User: What surface does this minibinder cover? The target is a gelsolin-like domain-containing protein from Onchocercidae.

Target: MCSHQAEFVVAKHVVGFMSIVMDGCIFIWIGRRKRLDTLCFAQHFREMNLIESPNSNHLIDNFTIKLNKLFPDRQVFFSSDLCIEDMSFWNELLQAVKNYVSKNEEIFGVN

Starting binder: NKASKKEWKKKLKDLRKALKNFNGDEESYDKLVKVISKNVGVSKKFLKSVFDKEDLKGLAQILAIIVESKVSEGEGGSISETLDKLKKVFS

Predicted structure:
């Protein structure tokens, strides 16, 4: 089990990032309100919401699938407290995650 | 894999004990933060700055369920059972 923590600045939002890499799965939390408001699961590029909040939206669901495309051979768990409706934010966030993973390939086990 | 399963069983035991003893007071909270930090490798400072007490309990519950799935992998454990347990963490 290997963990990472970081802080990202995405579209003027400062967000915390935490990843926990386990055998065959990865847990990722991204947020700024100290909450585990949502939990979404993805495997084989299909998602399932496990924990929902009144402010959850399918941008989070879509983001979880995109995380699964980054880790295609793993079960992906994504938790967030973000309620940002801006699609460009989530696209930039994905790029921030991709960049972080590429700089830490040995830990995330990508290749 | 046997070394990996032994490590998972120890992590599961630590998480379950900290959860069993968790009552919301500062002592049990600090113990839970310490157990997560030790077993997961995330700093105590980060955990305290990023998660409220109730959400930290929820994090520990989520992690325990996921770790349990690794302990039972190949012993008839199913992802469907794990997902069902995760749905109930905050209910």
């Amino acid at each position: 089990m290997c963990s990472h923590q970081a802080e990202f600045v995405v579209a003027k939002h400062v967000v915390g990032f935490m990843s926990i890499v386990m055998d065959g799965c990865i847990f990722i939390w991204i947020g700024r309100r100290k909450r585990l408001d949502t939990l979404c699961f993805a495997q084989h590029f299909r998602e399932m919401n496990l924990i929902e909040s009144p402010n959850s939206n399918h941008l989070i669901d879509n983001f979880t699938i995109k995380l699964n495309k980054l880790f295609p051979d793993r079960q992906v768990f994504f938790s967030s407290d973000l309620c940002i409706e801006d699609m460009s934010f989530w696209n930039e966030l994905l790029q921030a995650v991709k960049n972080y993973v590429s700089k830490n390939e040995e830990i995330f086990g990508v290749n | 894999n046997k070394a990996s399963k032994k490590e998972w069983k120890k992590k599961l035991k630590d998480l379950r004990k900290a959860l069993k003893n968790f009552n919301g007071d500062e002592e049990s909270y600090d113990k839970l933060v310490k157990v997560i930090s030790k077993n997961v490798g995330v700093s105590k400072k980060f955990l305290k700055s990023v998660f409220d007490k109730e959400d930290l309990k929820g994090l520990a519950q989520i992690l325990a369920i996921i770790v349990e799935s690794k302990v039972s992998e190949g012993e008839g454990g199913s992802i469907s059972e794990t997902l069902d347990k995760l749905k109930k963490v905050f209910s």

Advisor: It covers a largely hydrophobic face of the target's strands, including Met18, Ile20, Phe27, Trp29, Leu39, Phe41, Leu50 and Phe77, bordered by the N-terminus and the Lys34 to Leu36 loop. All structures and binding changes here are computed from modelled interfaces, not measured.

User: The first step mutates the binder with leucine in place of Ile79, which packs on target Phe41. What happens?

Advisor: The ranking holds level, so the start remains the working design. Leucine keeps that contact, probably because it is similarly sized and nonpolar.

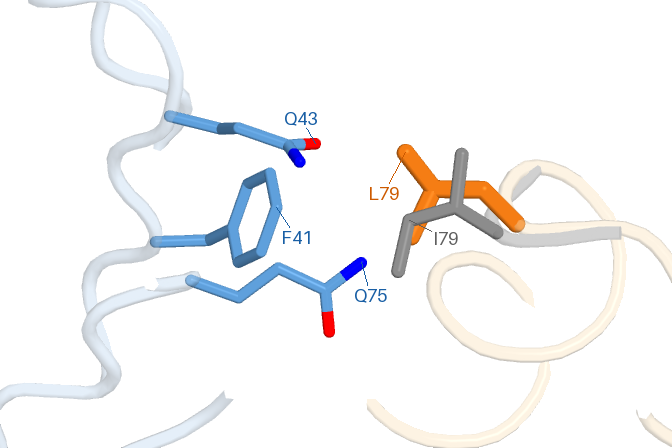
Leucine in place of Ile79 near target Phe41, with the old side chain gray, the new orange and target residues blue. Dashes in these pictures mark polar contacts in a single prediction; only those that persist from model to model count as bonds in the text.

User: How about glutamine in place of Phe46, glutamate in place of Ser49 and leucine in place of Val50? Phe46 lies against target Gln5 and Met18, Ser49 grazes Lys34, and Val50 meets Trp29.

Advisor: Predicted affinity falls sharply. No reliable binding arrangement emerges, and the cause cannot be assigned to one mutation.

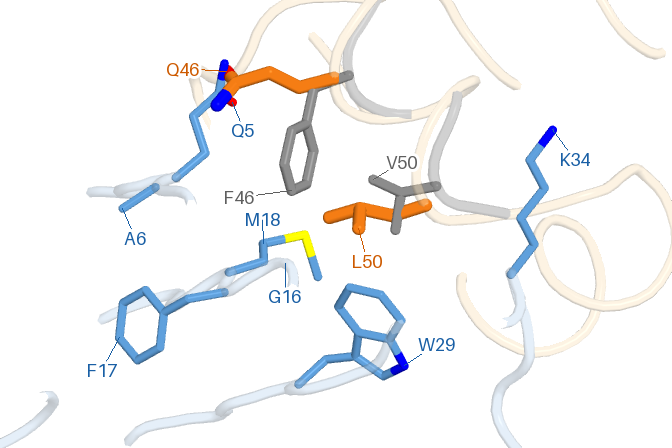
Binder Gln46 and Leu50 overlaid on the earlier pose, near target Gln5, Met18 and Trp29.

User: And glutamine in place of Val40, which packs on target Met1 and Ile20 and hydrogen-bonds through its backbone to Ser3?

Advisor: This ranks far worse, leaving the binder's placement uncertain. A longer, polar side chain probably suits those nonpolar neighbors poorly.

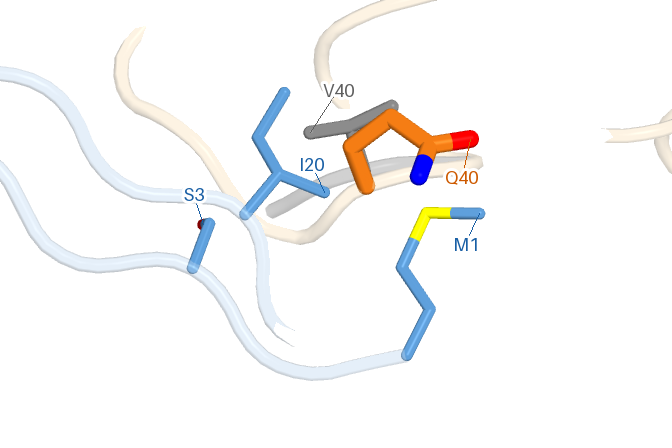
Binder Gln40 overlaid on the earlier pose, near target Met1, Ser3 and Ile20.

User: Next come histidine in place of Phe46, asparagine in place of Ser49 and methionine in place of Leu86, which rests on target Leu39, Leu50 and Phe77.

Advisor: The trio is computed to be strongly unfavorable. Without a dependable complex, contacts cannot explain why.

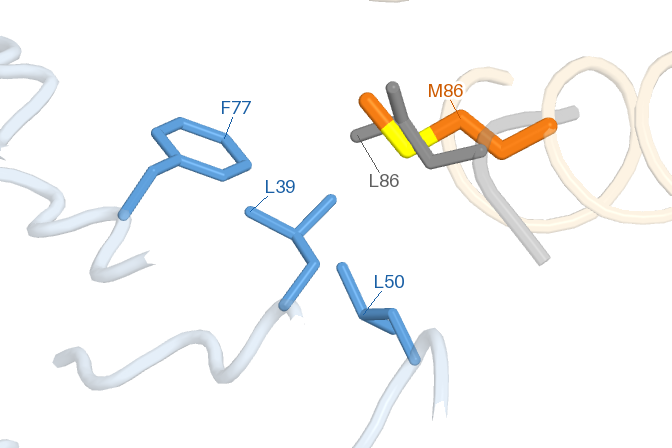
Binder Met86 overlaid on the earlier pose, near target Leu39, Leu50 and Phe77.

User: What about isoleucine in place of Val50, valine in place of Leu86 and phenylalanine in place of Leu63, which touches target Ile20?

Advisor: It underperforms badly in silico and finds no convincing fit. All three remain hydrophobic, so shape may matter as well as greasiness.

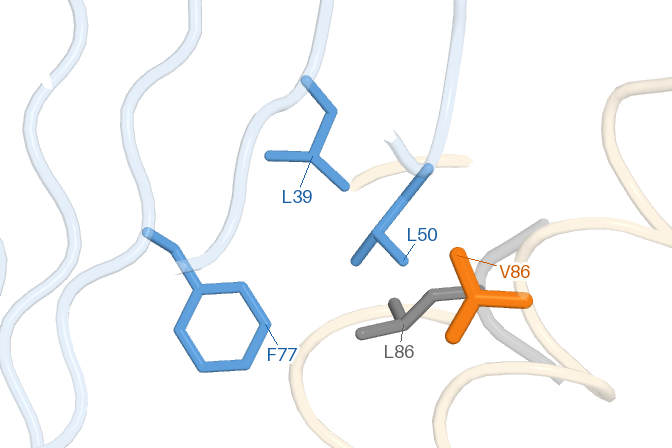
Valine in place of Leu86, with target Leu39, Leu50 and Phe77.

User: Suppose we put tyrosine in place of Ile66, valine in place of Ile79 and methionine in place of Leu86. Ile66 contacts target Met22 and Phe77.

Advisor: That ranks much worse, with no trustworthy pose. Every variant changing Leu86 has fared poorly, but each carries other mutations too.

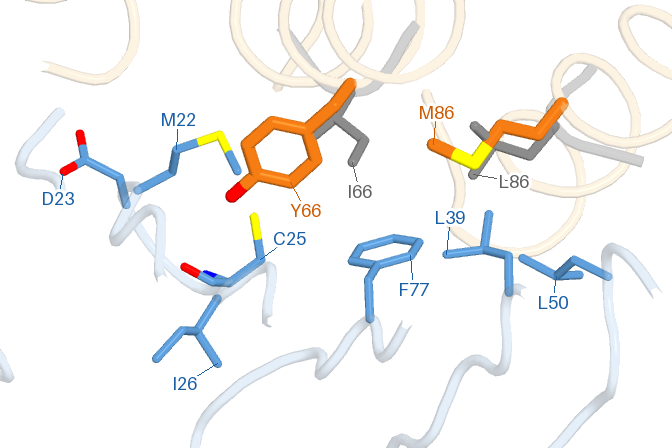
Binder Tyr66 and Met86 overlaid on the earlier pose, near target Met22, Leu39 and Phe77.

User: Does tryptophan in place of Asn39 matter? The asparagine only brushes target Met1.

Advisor: Predicted affinity falls steeply. Tryptophan finds no lasting partner, while binder Trp8 loses target Met22 and Asp23, and binder Lys11 loses Met1. The bulky ring may disturb how this edge sits.

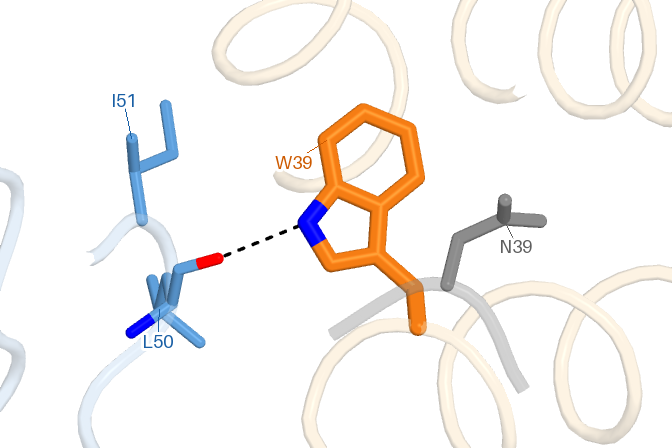
Tryptophan in place of Asn39, with the old binder overlaid on the new pose, near target Leu50 and Ile51.

User: And tyrosine in place of Leu63, against target Ile20?

Advisor: It ranks worse. Tyrosine still reaches Ile20, and binder Lys70 gains a hydrogen bond to target Gln75. However, binder Trp8 loses target Met22, and binder Lys11 and Val40 lose Met1, suggesting that the ring displaces neighboring packing.

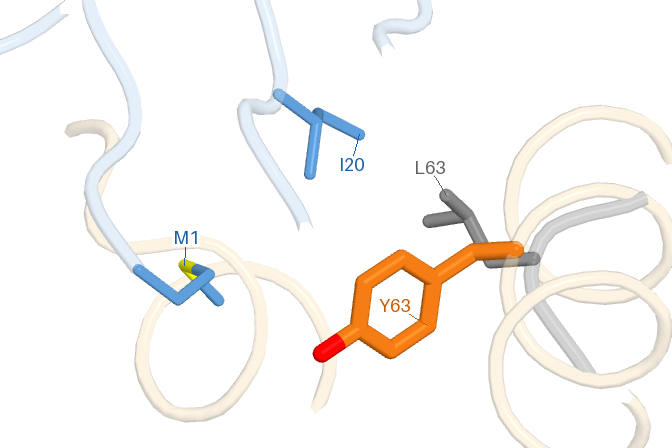
Tyrosine in place of Leu63, near target Met1 and Ile20.

User: Consider isoleucine in place of Phe46, serine in place of Asp52 and histidine in place of Leu59. Asp52 pairs backbones with target Lys34, and Leu59 covers Met18 and Phe27.

Advisor: The combination is computed to be very unfavorable. The binder sits differently: His59 meets target Phe41 and Phe77 and hydrogen-bonds to Gln75, Ile46 skims Met48, and Ser52 has no stable partner. Which mutation drives the shift is unclear.

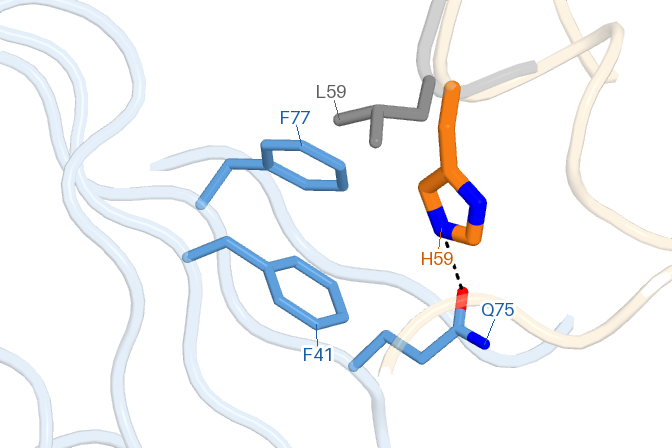
Histidine in place of Leu59, with the old binder overlaid on the new pose, near target Phe41, Gln75 and Phe77.

User: Now take asparagine in place of Asp55, glutamine in place of Leu63 and glutamate in place of Lys70. Asp55 packs on target Arg35 and Leu36, forming a salt bridge with the former and a hydrogen bond to the latter's backbone. Lys70 touches target Cys25 and bonds to Asp23's backbone.

Advisor: This ranks far worse, and no credible complex is predicted. Polar glutamine beside target Ile20, or glutamate near acidic Asp23, could be responsible.

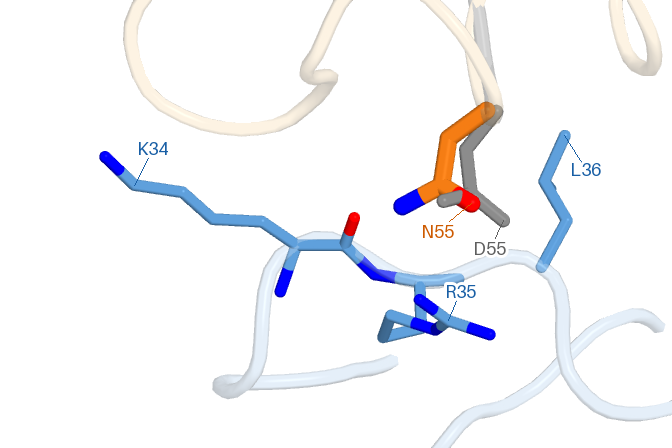
Binder Asn55 overlaid on the earlier pose, near target Lys34, Arg35 and Leu36.

User: What about serine in place of Asp55, at that same target loop?

Advisor: It outperforms in silico and becomes the working design. Serine keeps the packing and hydrogen-bonds to the backbones of target Lys34 and Leu36. Binder Asp52 and Glu54 now form salt bridges with Arg35, though binder Ser43 loses its backbone bond to target Gln5. A small hydroxyl seems to fit the loop while neighbors take over the charge pairing.

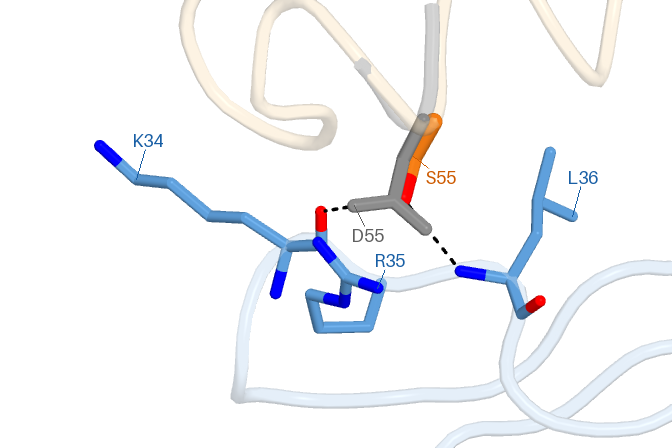
Serine in place of Asp55, near target Lys34, Arg35 and Leu36.

User: How does isoleucine in place of Val50, on target Trp29, fare alone?

Advisor: Predicted affinity is essentially unchanged, so valine stays. Isoleucine also reaches target Met18, while contacts with Met1 and Ser3 reshuffle, apparently for no net benefit.

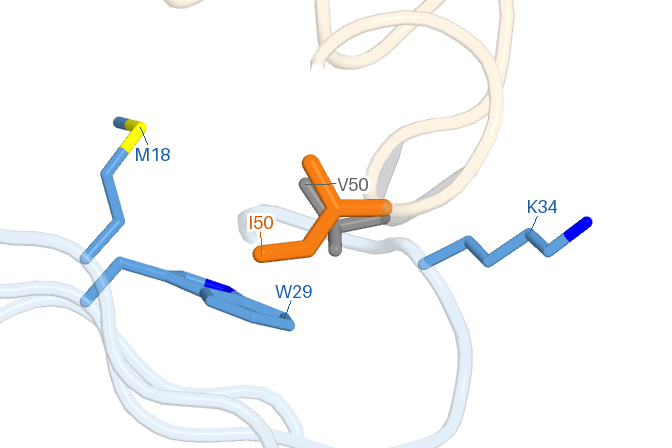
Isoleucine in place of Val50, near target Met18 and Trp29.

User: And asparagine in place of Ser91, which has no consistent target contact?

Advisor: The step is computed to be neutral and is not kept. Asparagine likewise stays clear of the target.

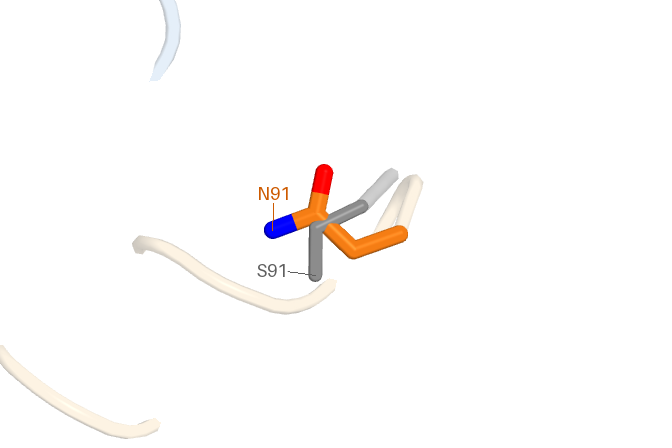
Asparagine in place of Ser91, with no target residue close enough to draw.

User: What if we combine glutamine in place of Phe46, leucine in place of Ile79 and asparagine in place of Ser91? Phe46 contacts target Gln5 and Met18, and Ile79 contacts Phe41.

Advisor: Predicted affinity rises, and all three join Ser55 in the working design. Gln46 gives up Met18 but packs on Gln5 and makes a backbone hydrogen bond to it. Leu79 keeps Phe41, and Asn91 remains free. Binder Val40 now pairs backbones with target Ser3, and binder Asn39 packs on Met1 as Lys11 lets go.

The other two mutations were neutral alone, which makes Gln46 a plausible contributor. Yet it is never isolated, and it also appeared in a much poorer variant, so the credit belongs to the combination.

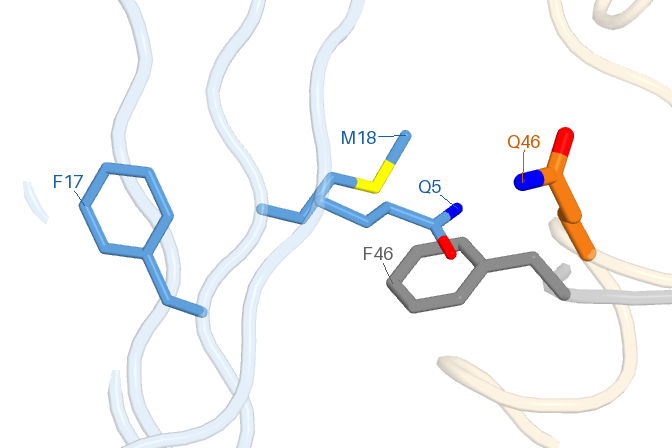
Glutamine in place of Phe46, near target Gln5 and Met18.

User: Then isoleucine in place of Lys2, alanine in place of Leu63 and alanine in place of Lys87? Lys2 has no steady partner, Leu63 touches target Ile20, and Lys87 lies along Met48 and Leu50.

Advisor: The variant underperforms heavily in silico, with no well-defined pose. The alanines may strip away useful packing, though neither is tested alone.

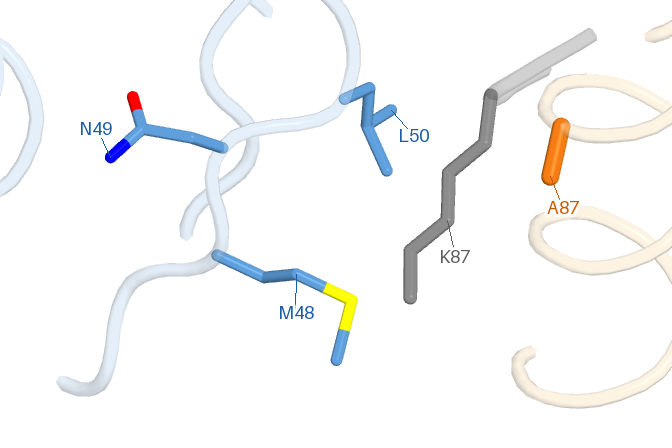
Alanine in place of Lys87, near target Met48 and Leu50.

User: What of serine in place of Asn1, which grazes target Asp23?

Advisor: It ranks about the same and is not adopted. Serine's contact is just as marginal.

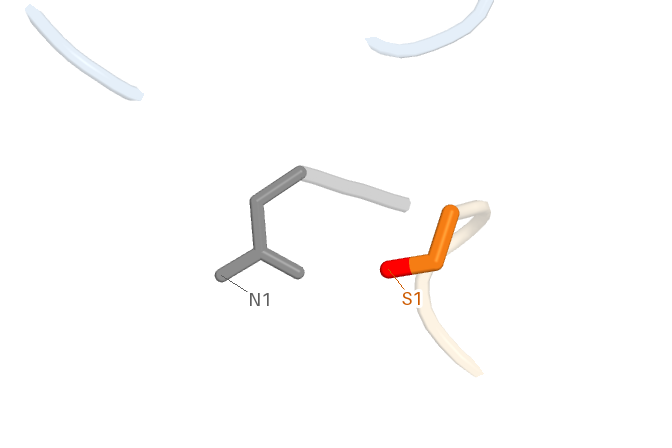
Serine in place of Asn1, with the old binder overlaid on the new pose and no target residue close enough to draw.

User: And alanine in place of Val42, which packs on target Ser3?

Advisor: Predicted affinity hardly moves, so valine remains. Alanine only skims Ser3, but binder Val40 gains a backbone hydrogen bond to it, perhaps compensating.

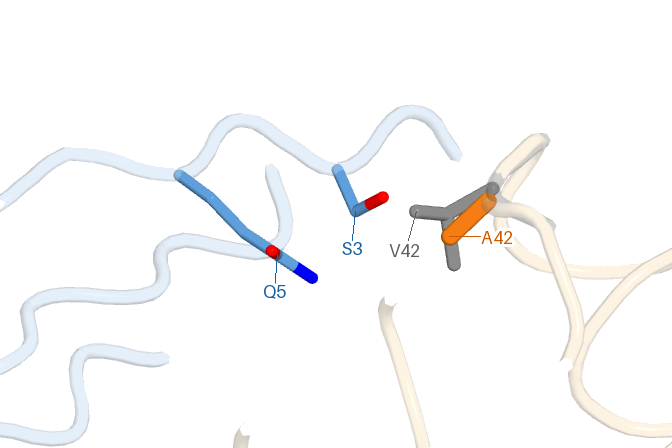
Alanine in place of Val42, near target Ser3 and Gln5.

User: Which design is best overall?

Advisor: The one carrying Gln46, Ser55, Leu79 and Asn91. It ranks far better than the start, with a confidently predicted interface.

Final binder: NKASKKEWKKKLKDLRKALKNFNGDEESYDKLVKVISKNVGVSKKQLKSVFDKESLKGLAQILAIIVESKVSEGEGGSLSETLDKLKKVFN

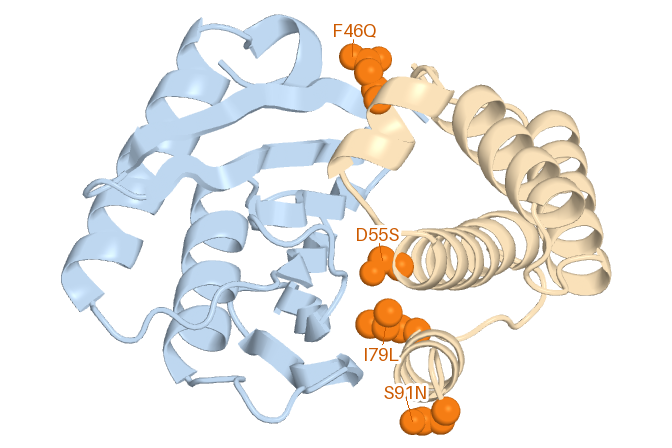
The final complex, with the target pale blue, the binder pale orange and changed side chains as orange spheres.

User: So what does this target want from a binder?

Advisor: The predictions favor nonpolar coverage of the strands. Binder Val40, Leu59 and Leu63 gather at target Ile20, and binder Val50 and Phe51 cover Met18 and Trp29. Binder Ile66, Leu79, Leu83 and Leu86 span target Phe77, Phe41 and Leu50. Many of these roles rest on contacts rather than isolated mutations.

At the rim, they favor backbone hydrogen bonds to target Ser3 and Gln5, with glutamine at binder 46 in the final combination. A small hydroxyl at binder 55 suits the target loop's backbone, with acidic residues at 52 and 54 facing Arg35.

Binder positions 1, 42, 50, 79 and 91 tolerate the conservative swaps tested alone. The predictions argue against tryptophan at 39, glutamine at 40 and tyrosine at 63, and suggest caution over any replacement of Leu63 or Leu86.